# Side-chain recognition between a minibinder and a DUF4373 protein

The target is a DUF4373 domain-containing protein from Parabacteroides, possibly a single domain of it. Its site combines a strand available for backbone pairing with neighboring helices that carry both nonpolar and charged side chains. Every structure and binding effect described here is computed rather than measured.

Target sequence: MNREQRNYAQVATLLGKAFIRLPRKILNKLTCPIKKERDLAKMYVTLIIRAFYVDGTVILGKYRHICRRGEYMGTYHELSELTCISIGSVGYYLKLLAIDHLIVINAVTGGTRIGICGYDYFSGYELETDTQQRESEPSCTLADIERKMGGRSMQDAGNRQERSDV

Starting minibinder, 89 residues: NLMDLKEYFIILLSVLNDDGYKYAIKFVRNPNNPEPPIRKSEDGLSVYVYELKDDGTAVKLDSFDEIPEGDRKVIEILIDIGLKRLKRR

Predicted structure:
């Protein structure tokens, strides 16, 4: 059992088993001096924290939907409220996350369904599972997530800073 | 959503060189323990912050002043995200 797996068992024993882990490199973007990088990280972290930990139902307007583990279902207005990012910018940041394959976006009646790629890395399942979990979900590792948030966001976000705020 | 858990959930921070987590933030909806939370929402959701020690213990922090400024800002943002209520619900 490596040190991270031991820390996970320690947390589950002492504090409870329903948790989300967030890597420092993503968290550091929440306070970085570049507004576009902060907002992008805040949208991503907000989606991770607000995604369903277990399957459930979401009511969007009059419509009932099944929301699965690792999915957020809501409206752009709700995301604007949760993140304090202007409503006009929500779609822009979601598109950036989707282009980097960090999320999957689907329109549903009454709103939007957003799947978190690699959710099990954030929810602790990856640390609790054996080697088979890693092989069965190879599309998005924690290292890939950190690289995509850090590298691509910085390269692409520089020009968007000039146009933000709408 | 994540806030639909009945009793609690935890957010961990990875602080160091890939070796482990430094802080845990626990949101408790109906605490039955006497320890005061570091923060409490208007709708009764209590927030506890712990420092995770290398010896396997978790130390409850009583004040944000116990947290270095950089980590504090991040922890406060995460708490705000976790406590944010959708007014239409």
């Amino acid at each position: 059992m490596n040190r991270e797996q031991r820390n996970y068992a320690q947390v589950a024993t002492l504090l409870g088993k329903a948790f989300i882990r967030l890597p420092r490199k993503i968290l550091n973007k929440l306070t970085c001096p570049i507004k576009k990088e902060r907002d992008l990280a805040k949208m991503y972290v907000t989606l991770i924290i607000r995604a369903f930990y277990v399957d459930g139902t979401v009511i969007l307007g009059k419509y009932r939907h099944i929301c699965r583990r690792g999915e957020y279902m809501g409206t752009y207005h709700e995301l604007s409220e949760l993140t304090c990012i202007s409503i006009g910018s929500v779609g822009y940041y979601l598109k950036l996350l989707a282009i980097d394959h960090l999320i999957v976006i689907n329109a549903v009646t009454g709103g939007t369904r957003i799947g978190i790629c690699g959710y099990d890395y954030f929810s602790g399942y990856e640390l609790e599972t054996d080697t088979q979990q890693r092989e069965s979900e190879p599309s998005c590792t924690l290292a890939d997530i950190e690289r995509k948030m850090g590298g691509r966001s910085m390269q692409d976000a520089g020009n968007r800073q000039e146009r933000s705020d709408v | 959503n994540l806030m639909d858990l009945k009793e609690y959930f935890i957010i961990l921070l990875s602080v160091l060189n890939d070796d482990g987590y430094k802080y845990a933030i626990k949101f408790v909806r109906n605490p039955n323990n006497p320890e005061p939370p570091i923060r409490k929402s208007e709708d009764g959701l209590s927030v506890y912050v712990y420092e995770l020690k290398d010896d396997g213990t978790a130390v409850k922090l009583d004040s944000f002043d116990e947290i270095p400024e950089g980590d504090r800002k991040v922890i406060e943002i995460l708490i705000d995200i976790g406590l944010k209520r959708l007014k239409r619900r």

Each design is compared with the parent sequence, the best one up to that point. All mutations are in the binder.

## 1. Position 20

Mutating glycine 20 to threonine improves the modelled interface. This loop glycine only grazes target Asn7, whereas threonine rests against target Arg3 and hydrogen-bonds to it. Elsewhere, binder Asn1 gains a hydrogen bond to the backbone of target Arg50. A small polar side chain plausibly suits the arginine in this pose. This design becomes the parent sequence.

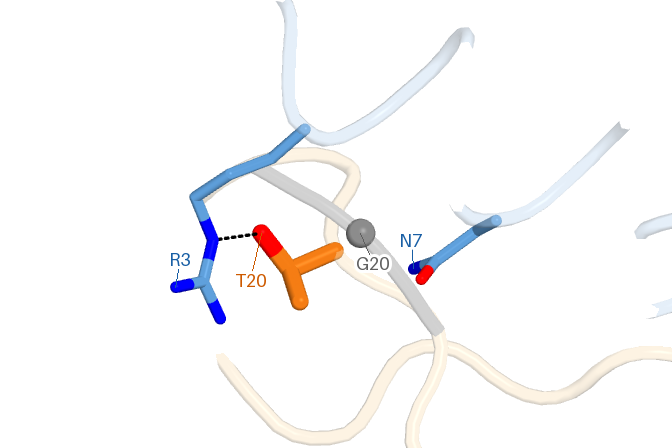
Glycine 20 to threonine near target Arg3 and Asn7, with the old residue gray, the new one orange and target residues blue. Dashes in these pictures mark polar contacts in a single prediction; the text follows the consensus of the predictions, so the two can differ.

## 2. Positions 77, 78 and 88

Isoleucine 77 to methionine, leucine 78 to valine and arginine 88 to methionine together leave predicted binding about the same. On the binder's helix, Met77 preserves the contact with target Leu30, while the shorter Val78 scarcely reaches target Leu22 and Leu27. Loop position 88 loses its salt bridge to target Glu78, which suggests that this pairing is dispensable. The parent sequence stays.

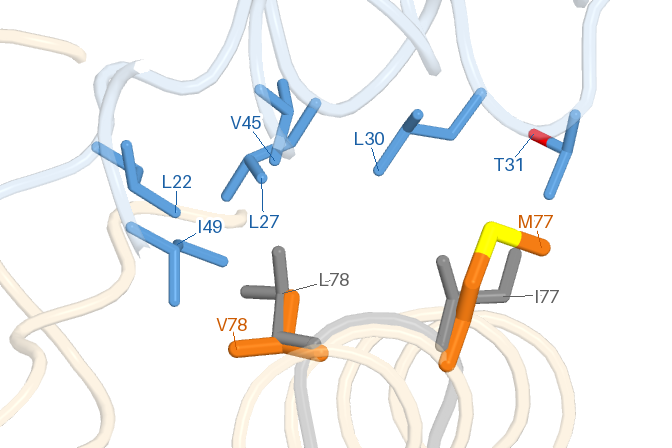
Leucine 78 to valine and isoleucine 77 to methionine, with target Leu22, Leu27, Leu30 and Ile49.

## 3. Positions 82, 86 and 87

With glycine 82 to glutamate, leucine 86 to valine and lysine 87 to histidine, the design comes out level in the prediction. Helix position 82 gives up a backbone hydrogen bond to target Arg50, and Val86 loses leucine's contacts with target Glu78 and Leu82. His87, like the lysine, only brushes target Glu81. None of the mutations is kept.

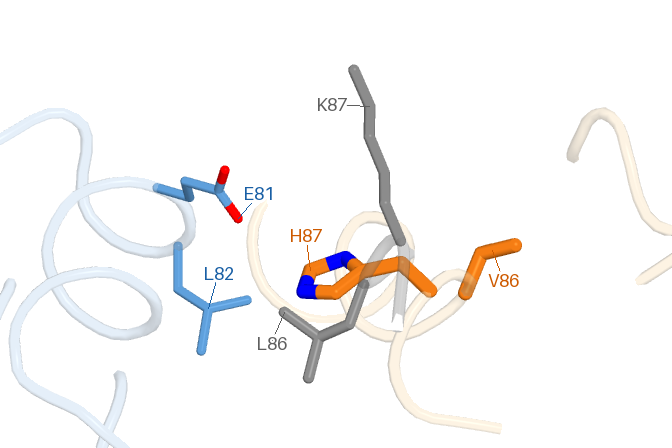
Leucine 86 to valine and lysine 87 to histidine near target Glu81 and Leu82, with the old binder superimposed on the new pose.

## 4. Positions 2, 9 and 13

The design combining leucine 2 to valine, phenylalanine 9 to tyrosine and leucine 13 to proline is predicted to bind more tightly. The pose shifts. On the binder's first strand, Phe9 lies against target Ile20 and Tyr53; Tyr9 instead meets target Leu14, Lys17 and Phe19 and pairs its backbone with target Ala18 and Ile20. Binder Ile11 also gains backbone pairing with target Ile20.

In the loops, Pro13 retains the contact with target Leu27 and adds target Arg24, while Val2 makes only a glancing contact. The altered strand pairing may explain the gain, but no single mutation can be credited. All three are carried forward.

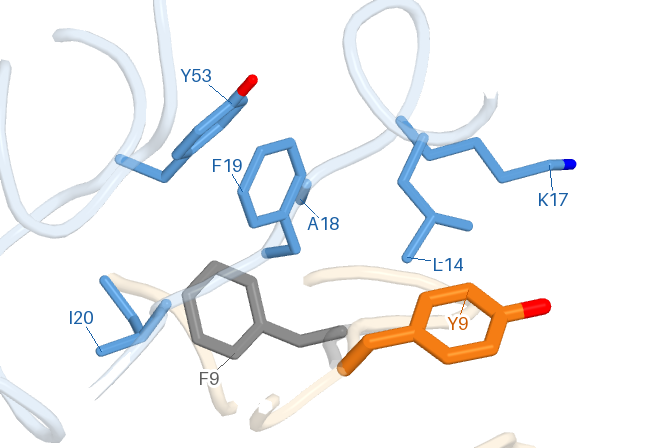
Phenylalanine 9 to tyrosine among target Leu14, Lys17, Ala18, Phe19, Ile20 and Tyr53.

## 5. Positions 10, 84 and 86

After isoleucine 10 to tyrosine, lysine 84 to histidine and leucine 86 to isoleucine, predicted binding is far weaker. Strand position 10 keeps target Ile49 but loses target Leu22. On the helix, position 84 loses target Glu81, and position 86 loses target Glu78 and Leu82. Since design 3 tolerates lost contacts at 86, a poor fit of bulky tyrosine on an aliphatic surface is a plausible cause, though not an isolated one. The mutations are dropped.

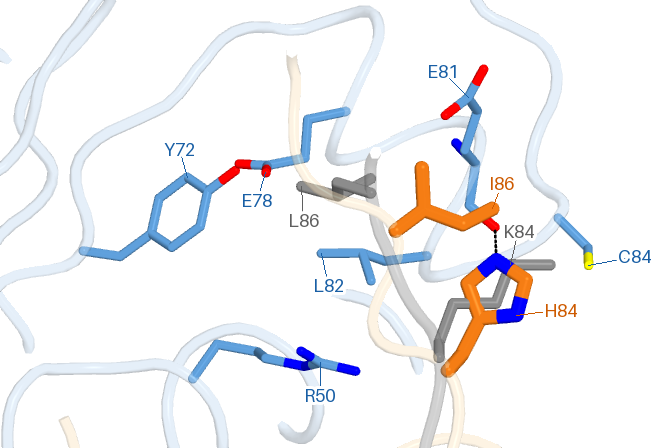
Lysine 84 to histidine and leucine 86 to isoleucine, with target Arg50, Glu78, Glu81 and Leu82.

## 6. Position 85

Arginine 85 to alanine comes out ahead in the prediction. The arginine has no lasting target contact, but alanine settles against target Thr46 and Ile49, with a backbone hydrogen bond to target Arg50. Removing a long, positive side chain probably lets the helix sit closer to this arginine-bearing surface. Binder Asn1 also gains hydrogen bonds to the backbone of target Tyr53 and Val54, although binder Ile81 loses target Thr46. Ala85 joins the parent sequence.

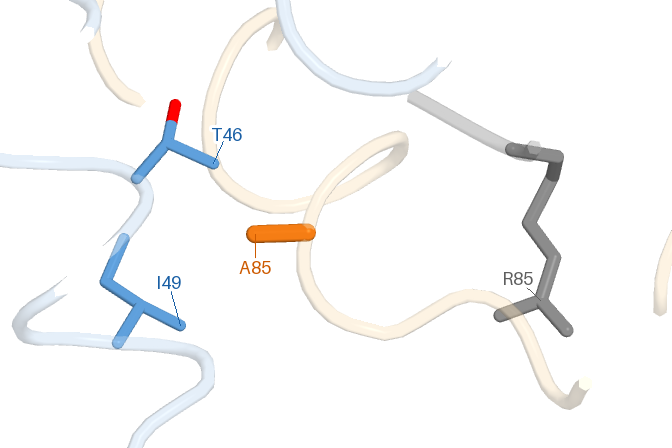
Arginine 85 to alanine beside target Thr46 and Ile49, with the old binder superimposed on the new pose.

## 7. Positions 3, 9 and 87

Methionine 3 to serine, tyrosine 9 to arginine and lysine 87 to arginine make little difference to predicted binding. Ser3 loses target Arg50, while position 87 keeps its backbone bond to it. Arg9 brings a like charge near target Lys17, yet retains the strand pairing and contacts with target Leu14 and Phe19. An aromatic ring therefore seems optional here. The parent sequence stands.

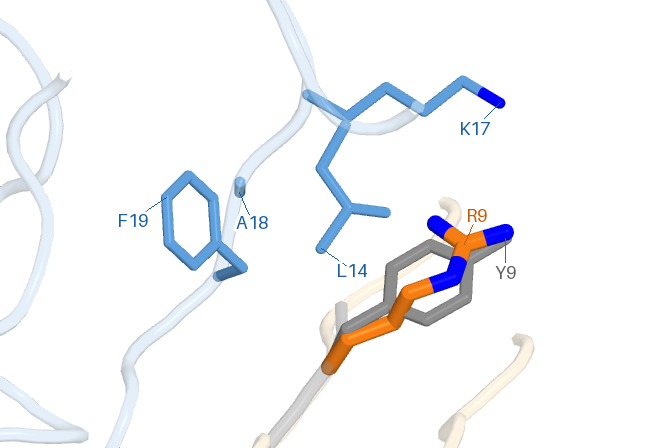
Tyrosine 9 to arginine, with target Leu14, Lys17, Ala18 and Phe19.

## 8. Position 73

Changing lysine 73 to aspartate leaves the prediction essentially unchanged. The shorter helix side chain loses target Thr31, but binder Val74 picks up that contact, perhaps compensating. Lysine is retained.

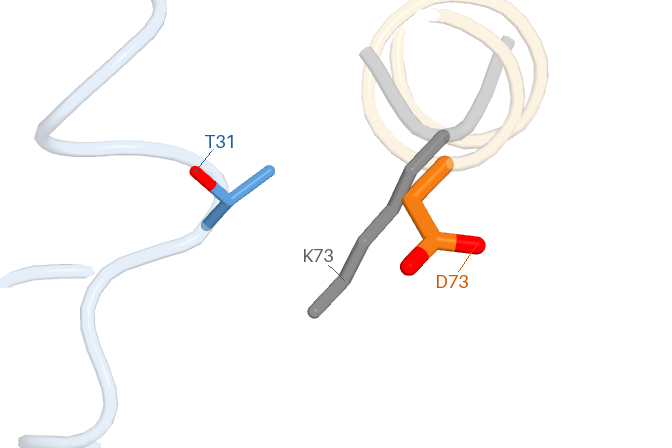
Lysine 73 to aspartate near target Thr31.

## 9. Position 53

With lysine 53 to isoleucine, the design is predicted to bind about equally well. This strand position loses its backbone hydrogen bond to target Gln10, apparently a minor interaction. The mutation is not kept.

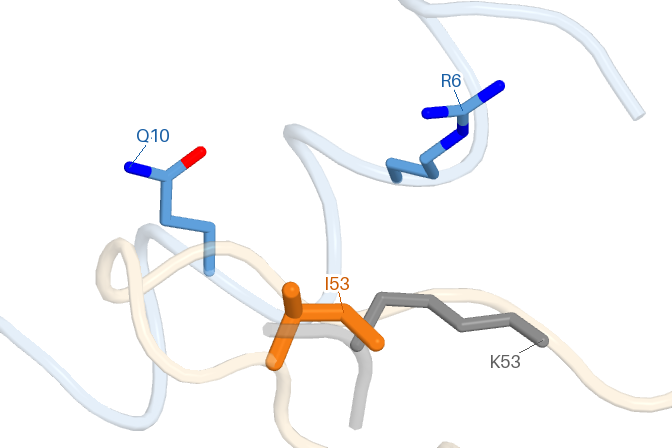
Lysine 53 to isoleucine near target Arg6 and Gln10.

## 10. Positions 1, 8 and 20

Asparagine 1 to glycine, tyrosine 8 to phenylalanine and threonine 20 to glycine are jointly neutral in the prediction. Gly1 loses the hydrogen bonds to target Tyr53 and Val54. Phe8 keeps the strand's contacts with target Ala18, Ile20 and Ile49 and adds target Phe19. In the current parent, Thr20 no longer bonds to target Arg3, which may explain why glycine is now tolerated. The parent sequence stays.

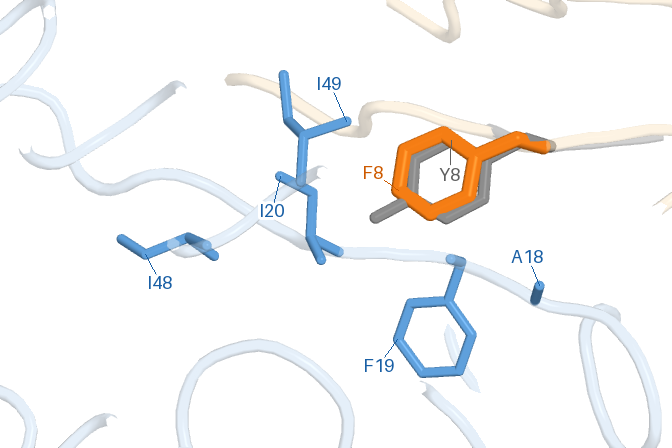
Tyrosine 8 to phenylalanine among target Ala18, Phe19, Ile20 and Ile49.

## 11. Positions 12, 19 and 21

On mutating leucine 12 to methionine, aspartate 19 to serine and tyrosine 21 to methionine, predicted binding holds steady. Met12 still touches target Leu27, and loop position 19 remains marginal. Met21 stays against target Arg21 but loses the hydrogen bonds to it and to target Asn7, along with contact with target Val11. The contacts do not explain why this costs so little. Nothing is carried forward.

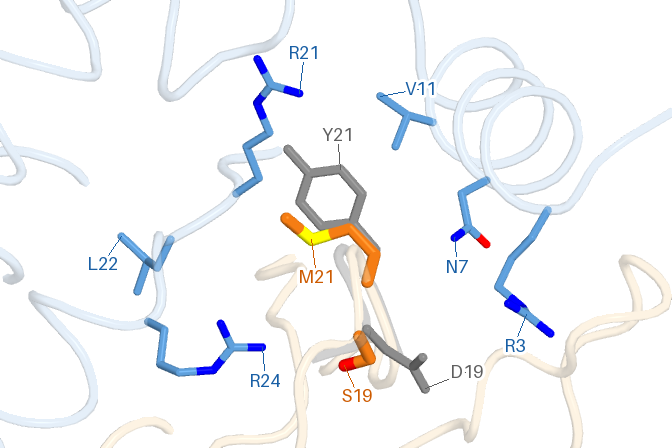
Tyrosine 21 to methionine and aspartate 19 to serine, with target Asn7, Val11, Arg21 and Arg24.

## 12. Position 89

Arginine 89 to lysine ties with the parent sequence in the prediction. The terminal arginine forms a salt bridge with target Glu78 and bonds to the backbone of target Met73, but lies near the like-charged target Arg50. Lysine merely skims target Glu81, so lost attraction and relieved repulsion may cancel. Arginine remains.

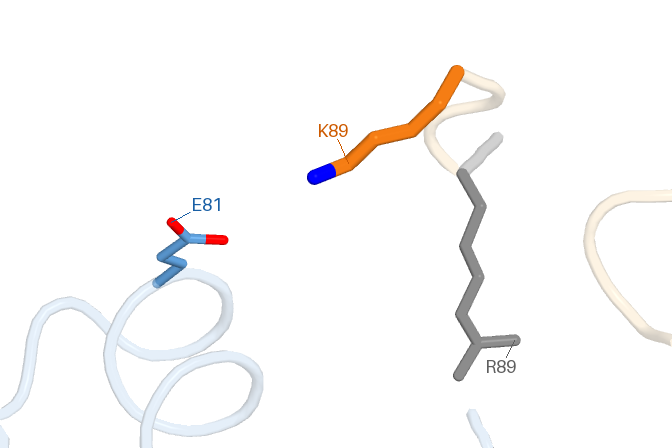
Arginine 89 to lysine near target Glu81, with the old binder superimposed on the new pose.

## 13. Positions 8, 17 and 53

Tyrosine 8 to phenylalanine, asparagine 17 to glutamate and lysine 53 to methionine give similar predicted binding. Phe8 again adds target Phe19. Positions 17 and 53 keep their hydrogen bonds to target Arg24 and Gln10, respectively, presumably because these use the binder's backbone. The parent sequence is unchanged.

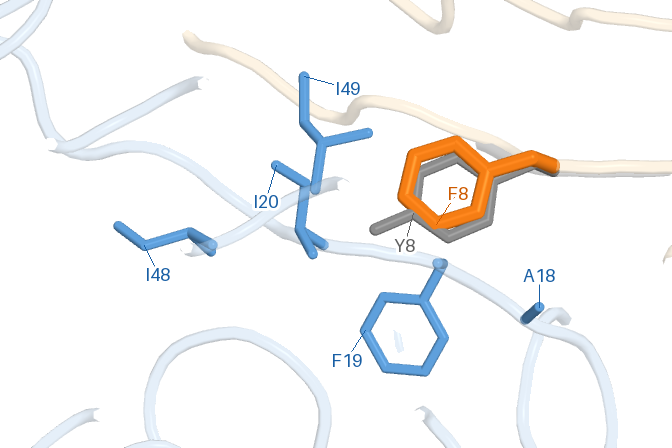
Tyrosine 8 to phenylalanine, with target Ala18, Phe19, Ile20, Ile48 and Ile49.

## 14. Positions 22, 81 and 84

With lysine 22 to tyrosine, isoleucine 81 to alanine and lysine 84 to phenylalanine, the modelled interface deteriorates sharply. On the second strand, Tyr22 gains target Arg6 and Asn7. On the helix, Ala81 trades contact with target Lys42 for a backbone bond to target Arg50, and Phe84 loses target Cys84. Binder Asn1 and Val2 also lose contacts. Poorer seating of the helix may be responsible, but the individual effects cannot be separated. The design is set aside.

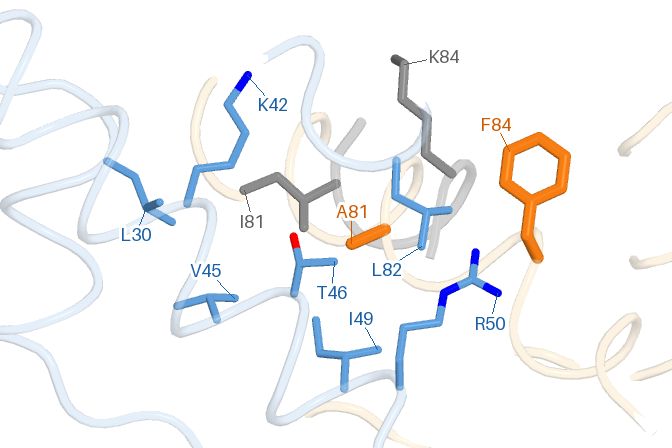
Isoleucine 81 to alanine and lysine 84 to phenylalanine, with target Lys42, Thr46, Arg50 and Leu82.

## 15. Position 82

The glycine 82 to tryptophan design is predicted to bind much more weakly. Tryptophan makes fuller contact with target Ile49 than the helix glycine does, but binder Val2 and Met3 lose target Arg50, and Asn1 loses its bond to target Tyr53. The large ring probably displaces the binder's amino terminus. Glycine itself may not be essential, since design 3 tolerates glutamate in the earlier pose. The parent sequence stays.

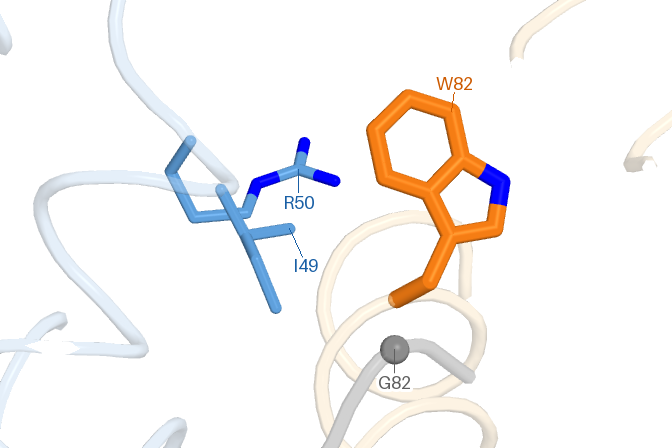
Glycine 82 to tryptophan beside target Ile49 and Arg50.

## 16. Positions 20, 78 and 89

Threonine 20 to arginine, leucine 78 to arginine and arginine 89 to aspartate put the design far behind in the prediction. No reliable arrangement of the complex emerges, so any explanation rests on the parent's contacts. Arg78 would bring charge against target Leu22 and Leu30, Asp89 could repel target Glu78, and Arg20 would add bulk near target Asn7. Any of these may contribute, and none is kept.

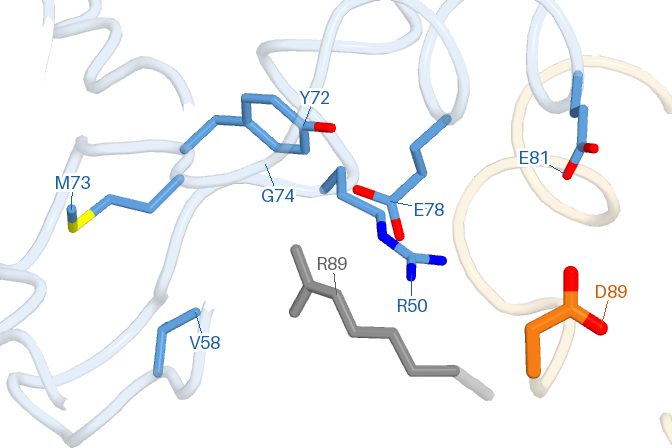
Arginine 89 to aspartate near target Arg50, Met73 and Glu78, with the variant superimposed on the parent's pose.

## What the predictions favor

Design 6 is the best overall, with a confidently modelled interface, and is predicted to bind far better than the start. It carries Val2, Tyr9, Pro13, Thr20 and Ala85.

Final sequence: NVMDLKEYYIILPSVLNDDTYKYAIKFVRNPNNPEPPIRKSEDGLSVYVYELKDDGTAVKLDSFDEIPEGDRKVIEILIDIGLKALKRR

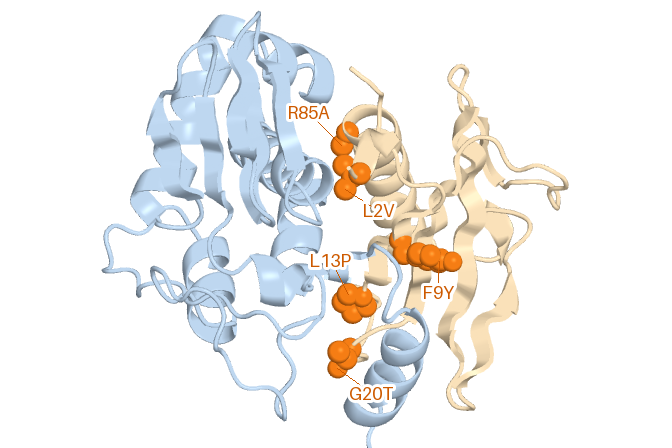
The final complex, with the target pale blue, the binder pale orange and side chains that differ from the start as orange spheres.

The predictions favor a binder strand whose positions 9 and 11 pair with the backbone of target Ala18, Ile20 and Leu22. Around that pairing, the favored design has an aromatic ring at 8, isoleucines at 10 and 11, and proline at 13. Position 9 accepts tyrosine or arginine, both long enough to reach target Leu14 and Phe19.

On the binder's helix, the predictions favor nonpolar side chains at 77 and 78 facing the target's leucines, and a small alanine at 85 against target Thr46 and Ile49. Binder positions 53 and 73 are more permissive, and the benefit of Thr20 appears to depend on the pose.

Tryptophan at 82 and arginine at 85 are the clearest things to avoid. Tyrosine at 10, arginine at 78, alanine at 81, rings at 84 and aspartate at 89 also deserve caution, although each is disfavored only in combination with other mutations.